# Nanobody mutations at a surface of *Holothuria leucospilota* galectin-3-binding protein B

The surface that the nanobody (VHH) covered on galectin-3-binding protein B consisted of a largely hydrophobic patch of strands, bordered by loops and a helix that supplied both nonpolar and charged side chains. All structures and outcomes described here were computed predictions, not experimental measurements.

Target sequence: MTVEDVRLTDGFSNSSASGRVEVLFNREWGTVCNQGWDLVDANVVCRQLGYPAAIVTYRNSLFGEGSGLIWLTNVNCNGNELSLSECQHTKFAQPSCSHQQDVGVLCGGKNLLALPSIRASFLKVF

Starting nanobody: QVQLQESGGGLVQAGGSLRLSCAASGSSIIGKVVGWYRQAPGKQREFVAISYYEENYYAGSVKGRFTISRDNAKNTVYLQMNSLEPEDTAVYYCNVHEGDDEYWGQGTQVTVSA

Predicted starting complex, target first:
Amino acid sequence: MTVEDVRLTDGFSNSSASGRVEVLFNREWGTVCNQGWDLVDANVVCRQLGYPAAIVTYRNSLFGEGSGLIWLTNVNCNGNELSLSECQHTKFAQPSCSHQQDVGVLCGGKNLLALPSIRASFLKVF
Amino acid sequence: QVQLQESGGGLVQAGGSLRLSCAASGSSIIGKVVGWYRQAPGKQREFVAISYYEENYYAGSVKGRFTISRDNAKNTVYLQMNSLEPEDTAVYYCNVHEGDDEYWGQGTQVTVSA
Repeated sequence: MTVEDVRLTDGFSNSSASGRVEVLFNREWGTVCNQGWDLVDANVVCRQLGYPAAIVTYRNSLFGEGSGLIWLTNVNCNGNELSLSECQHTKFAQPSCSHQQDVGVLCGGKNLLALPSIRASFLKVF
Repeated sequence: QVQLQESGGGLVQAGGSLRLSCAASGSSIIGKVVGWYRQAPGKQREFVAISYYEENYYAGSVKGRFTISRDNAKNTVYLQMNSLEPEDTAVYYCNVHEGDDEYWGQGTQVTVSA
């Protein structure tokens, strides 16, 4: 079983580029534990979502505690991976982690074509 | 290594305003994510506002009432707090993020009386 998808949840207002990292595994959304988590891992998540990189990563449930299962811990990406599923990790983090350890990211370097509607008026002006 | 010192907290009546300042030293805040967080007694620390270059982001509970700004020449971050409510009572912390590194001030108390 592999990680099927990734999303950012409960991010900053008017930004789809930030939030708690959640992964779809076994047909259920769950969170990622901060053990072993660093900016290299966050970069892979942001690139998987269509951003060139992460600006910062958050390790202590800044975007709120998730619900459900904590799917991943000890995520250890090399930095070249196309998706989080290709990184070394441990599944089923629940016994050793709590939702107070849920990670989050702010992705940066937005592609103007990939922005939702927030930049539409900016493009009209320029 | 960034060192942060908050100021401007105090006691204010509901409906009032305060302006918090956060003076940074040791490194420039340019290009970094700077922000304000708060912690009320018995609660987790929560996001209030952040600024990254020209982009500002706010918690839903403060949007329209609070404004984050920065003065890069003074290496200082501000939080203008208007229409204060008793629920805004907390210790307010300044924060600077650069990649994996995060720096926190010691906090400044804001108390909003009914």

Numbering is sequential along each chain and follows no antibody scheme. Each mutant was made from and compared with the working design, the best design up to that point.

## CDR2 and the target's F12 loop

After I50F/E55Y, predicted affinity was far lower. In CDR2, I50 had rested against target F12, while E55 had no lasting contact. The mutant could not be placed reliably on the target. A rigid ring at position 50 may have crowded F12, but the two mutations were not separated.

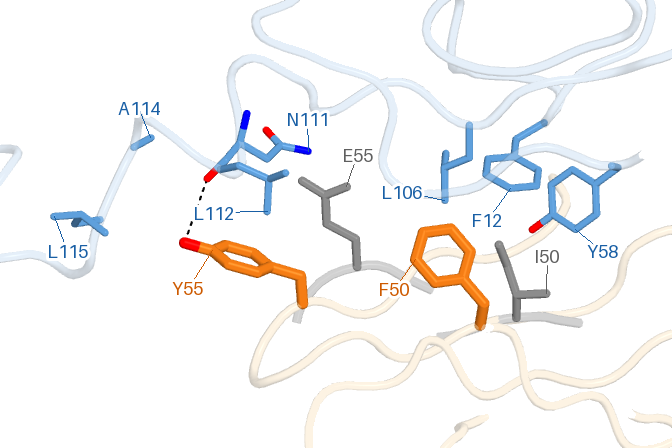
I50F/E55Y with target F12, Y58 and L106, showing old side chains in gray, new ones in orange and target residues in blue. The close-ups each come from a single predicted structure, whose polar contacts are dashed; the text follows the consensus of the predictions, so the two can differ.

The S28T/E55D mutant was predicted to bind about as tightly as the working design and was not kept. Neither position, in CDR1 and CDR2 respectively, engaged the target steadily before or after these conservative changes.

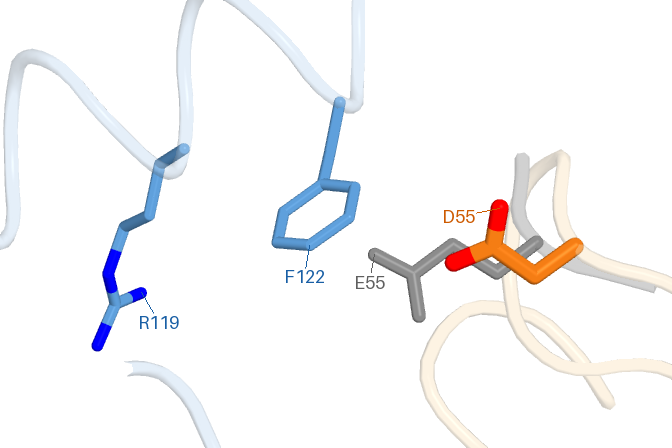
E55D with target R119 and F122.

## CDR3 and CDR1 against the strands

With G99F, modelled binding held steady, and glycine was retained. This CDR3 residue had only grazed target L39, I55, V56 and T57. Phenylalanine lay against L39 and formed a main-chain hydrogen bond with T57, but the added contacts brought no evident benefit.

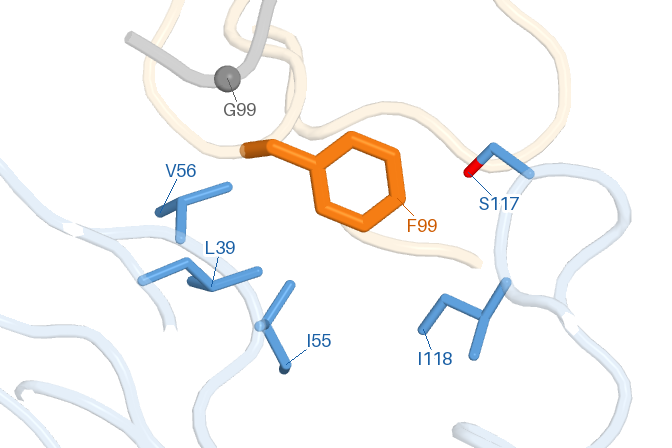
G99F with target L39, I55 and V56.

V33F was predicted to be strongly unfavorable. The CDR1 valine had packed against target V56, and the mutant had no credible bound arrangement. The space over the strand probably suited a compact hydrophobic group and could not accommodate a ring.

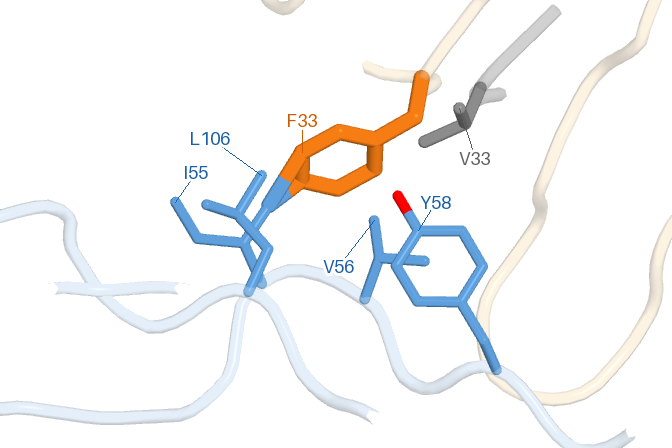
V33F with target I55, V56, Y58 and L106.

## CDR2 around position 57

Following Y53L/Y57F, the computed complex was about equally stable, and the working design was unchanged. Neither residue at position 53 made a steady contact. Without the tyrosine hydroxyl, binder F57 still met target F12 but no longer S15, while framework Q44 gained packing against target E65. The hydroxyl therefore seemed dispensable.

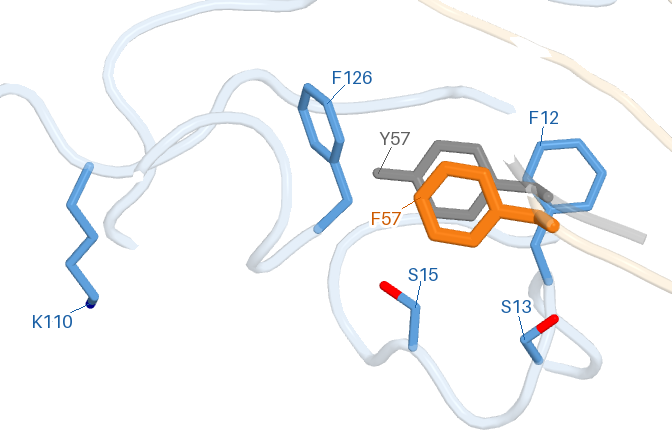
Y57F with target F12, S13 and S15.

The binder bearing N56I/Y57W far outperformed the working design in the predictions and replaced it. Binder Y57 had contacted target F12 and S15, whereas W57 lay against F12 and L106, plausibly because the larger indole could span the loop and the hydrophobic strand. Position 56 had no persistent contact in either form, and binder D100 stopped packing against target D38. This mutant alone could not apportion the gain between its mutations.

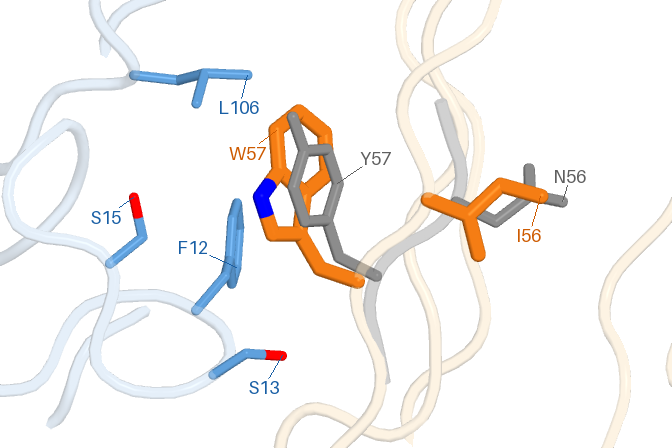
N56I/Y57W with target F12, S13, S15 and L106, the old binder superimposed on the new pose.

After S28T/W57Y, predicted affinity was lower. The restored tyrosine exchanged target L106 for S15 while keeping F12, and binder D100 lost its packing against target R59. Because S28T again made no steady contact and had been tolerated earlier, the loss pointed to the value of tryptophan at position 57.

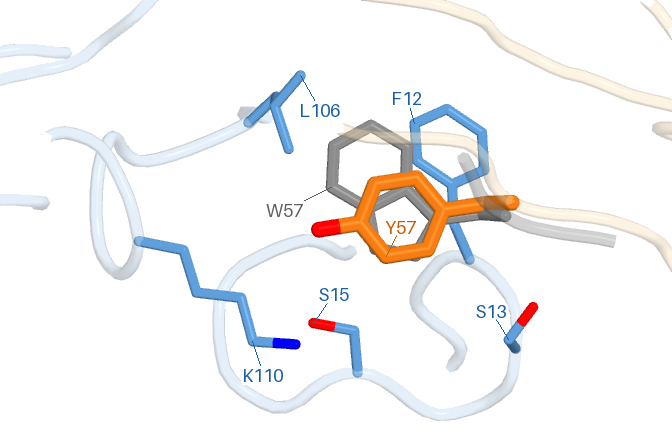
W57Y with target F12, S15 and L106.

## CDR2 and CDR3 across the patch and its charged edge

The I50T/H97N mutant was predicted to bind more tightly and became the working design. T50, branched like isoleucine but smaller, stayed against target F12. In CDR3, N97 kept the histidine's contacts with target V56 and Y58 but lost its hydrogen bond to the target T57 backbone. The contacts did not explain the gain, although a smaller side chain at either site may have eased the fit.

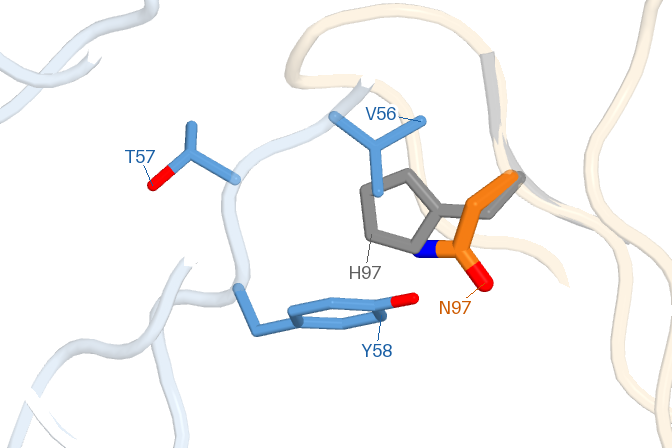
H97N with target V56, T57 and Y58.

With Y52K/D100E, modelled binding weakened sharply. K52 still met target I55, but put a charged residue where a ring had been. E100 kept the aspartate's salt bridge to target R59 and hydrogen bond to the target L39 backbone, yet lost packing against L39 and brought its negative charge near target D38. The binder shifted, and its W57 lost contact with target S13 and L106. Charge repulsion, loss of the ring or both could have been responsible.

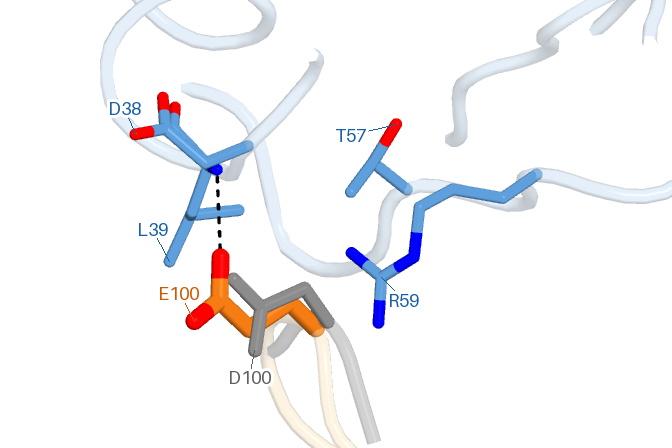
D100E with target D38, L39 and R59.

T50Y was computed to be strongly unfavorable. Tyrosine still contacted target F12, but the binder moved, and a new main-chain hydrogen bond between its G99 and target I55 did not compensate. This single mutation supported the inference that position 50 had little room for a ring.

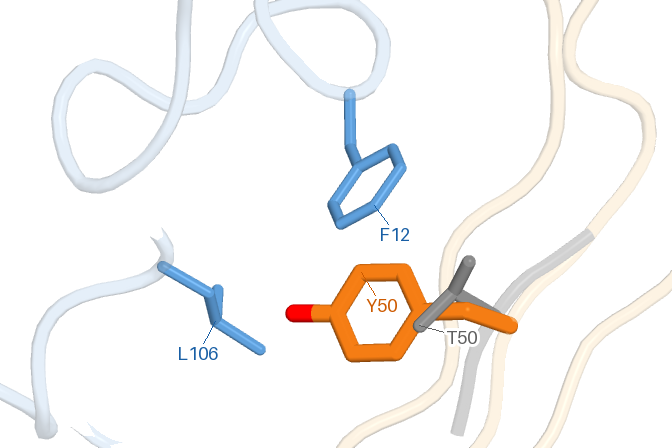
T50Y with target F12 and L106.

## CDR3 along the target strand

Following G99S, the predicted complex was about as stable as before, so glycine stayed. Both residues bonded to target T57 from backbone to backbone, an interaction that required no side chain.

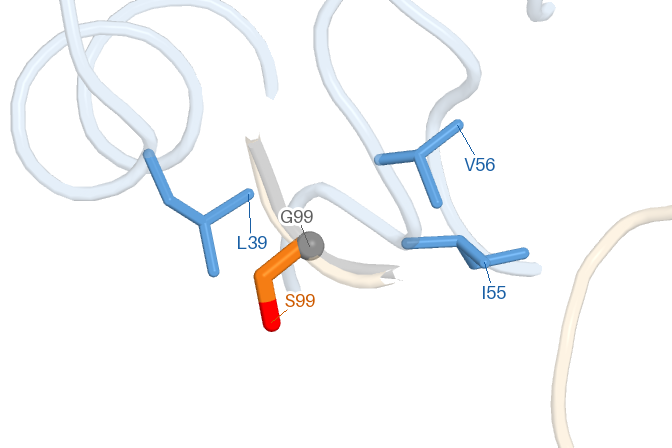
G99S with target L39, I55 and V56.

The binder bearing N97A outperformed the working design in the calculations and was carried forward. Alanine's methyl group preserved the contacts with target V56 and Y58, and binder G99 gained a main-chain hydrogen bond with target I55. Removing a polar amide from this hydrophobic site may have let CDR3 settle closer to the strand.

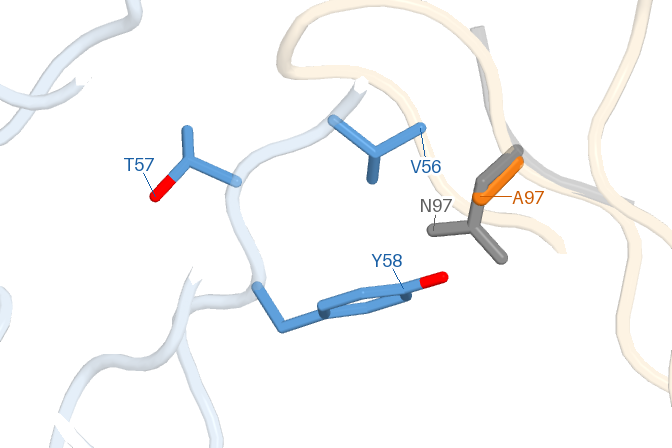
N97A with target V56, T57 and Y58.

## Main-chain contacts of CDR2 and CDR3

After Y58W in the binder's CDR2, predicted affinity was essentially the same, and the mutation was not kept. Tryptophan, like tyrosine, made only a backbone hydrogen bond to target S13.

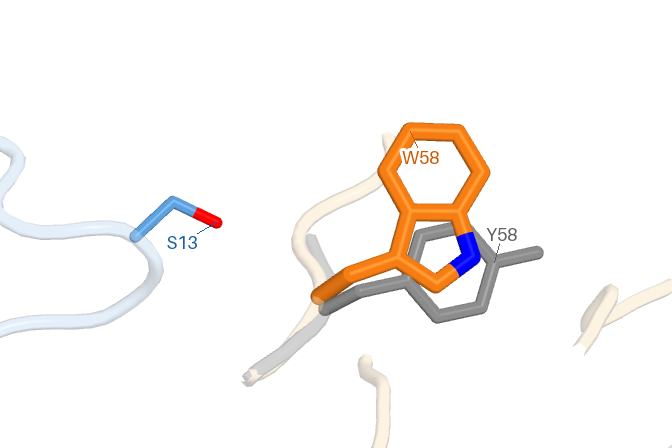
Binder Y58W with target S13.

The Y58E mutant was also expected to bind about as tightly as the working design and was set aside. The bond to target S13 survived the exchange of a ring for a carboxylate, suggesting that this side chain contributed little.

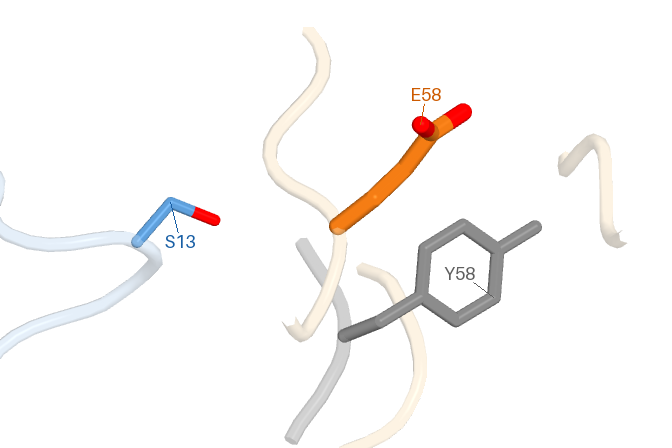
Binder Y58E with target S13.

With T50M/G99E, predicted binding weakened. M50 remained against target F12. E99 contacted target L39 and kept the main-chain bond to T57 but not to I55, while binder D100 lost its hydrogen bond to the L39 backbone. Methionine may have been too long for its site, or glutamate may have disturbed the like-charged D100 beside it.

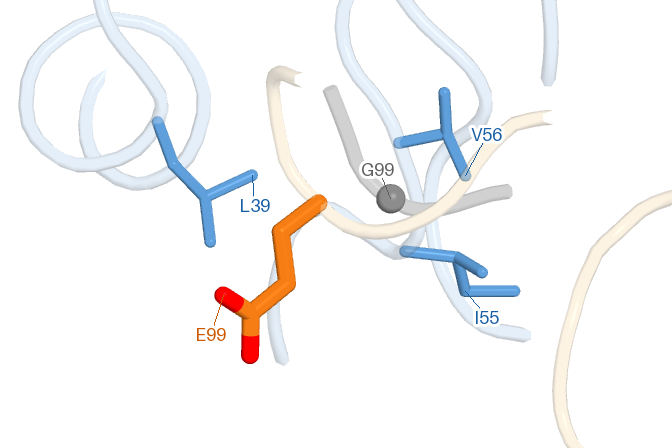
G99E with target L39, I55 and V56.

G99A had no appreciable predicted effect and was not adopted. Alanine retained the main-chain bond to target T57 and gave up the one to I55. That bond was therefore unlikely to account by itself for the earlier benefit of N97A.

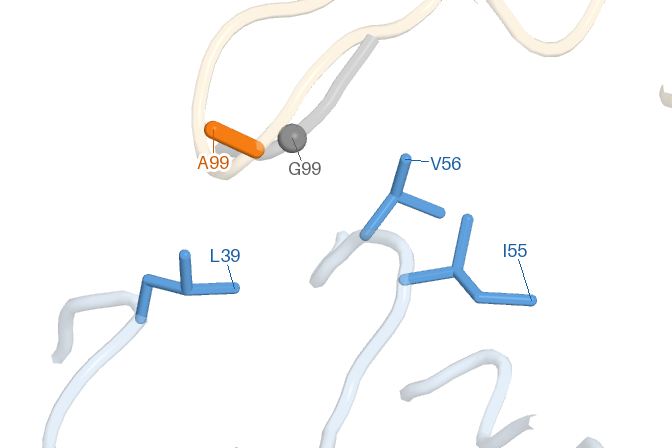
G99A with target L39, I55 and V56.

Following Y58I/G99R, the modelled complex was about equally stable, and neither mutation was kept. I58 preserved the backbone bond to target S13. R99 leaned on target L39 and bonded to the main chain of T57 but no longer I55. E99 had made the same contacts, so these alone did not explain the T50M/G99E result.

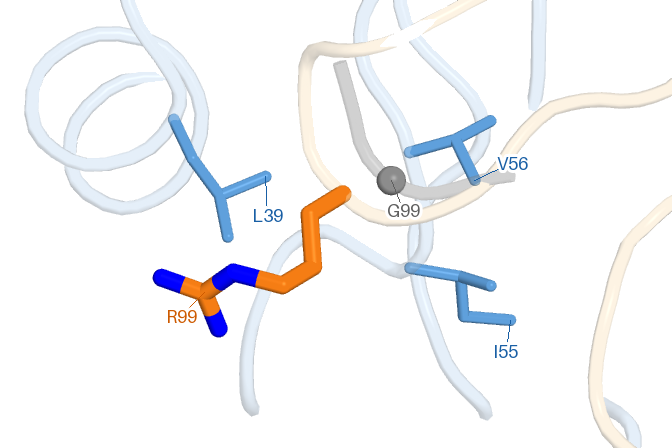
G99R with target L39, I55 and V56.

## The whole interface

The best design carried I50T/N56I/Y57W/H97A, had a confidently modelled interface and was predicted to bind far better than the starting nanobody.

Final sequence: QVQLQESGGGLVQAGGSLRLSCAASGSSIIGKVVGWYRQAPGKQREFVATSYYEEIWYAGSVKGRFTISRDNAKNTVYLQMNSLEPEDTAVYYCNVAEGDDEYWGQGTQVTVSA

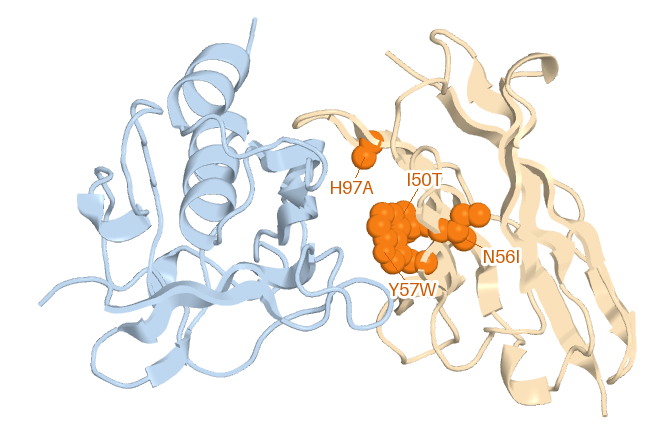
The final complex, with the target in pale blue, the binder in pale orange and side chains that differ from the start as orange spheres.

The predictions favored a binder that covered the target's hydrophobic patch with side chains sized to each site. Around target F12, this meant tryptophan at binder position 57, reaching target L106, and a compact residue such as threonine at 50. Over target V56, it meant valine at 33 and a small nonpolar alanine at 97. The favored design also kept Y52 against target I55 and D100 paired with target R59. Binder F47 met target F12, binder Y37 and W104 met target L62, and binder E102 met target Y58, although none of these was varied.

Binder positions 58 and 99 bonded through their backbones and accepted varied side chains without predicted gain. The predictions argued against aromatic rings at 33 and 50. Less certainly, because these mutations came only in pairs, they also disfavored methionine at 50, lysine at 52 and glutamate at 99 or 100.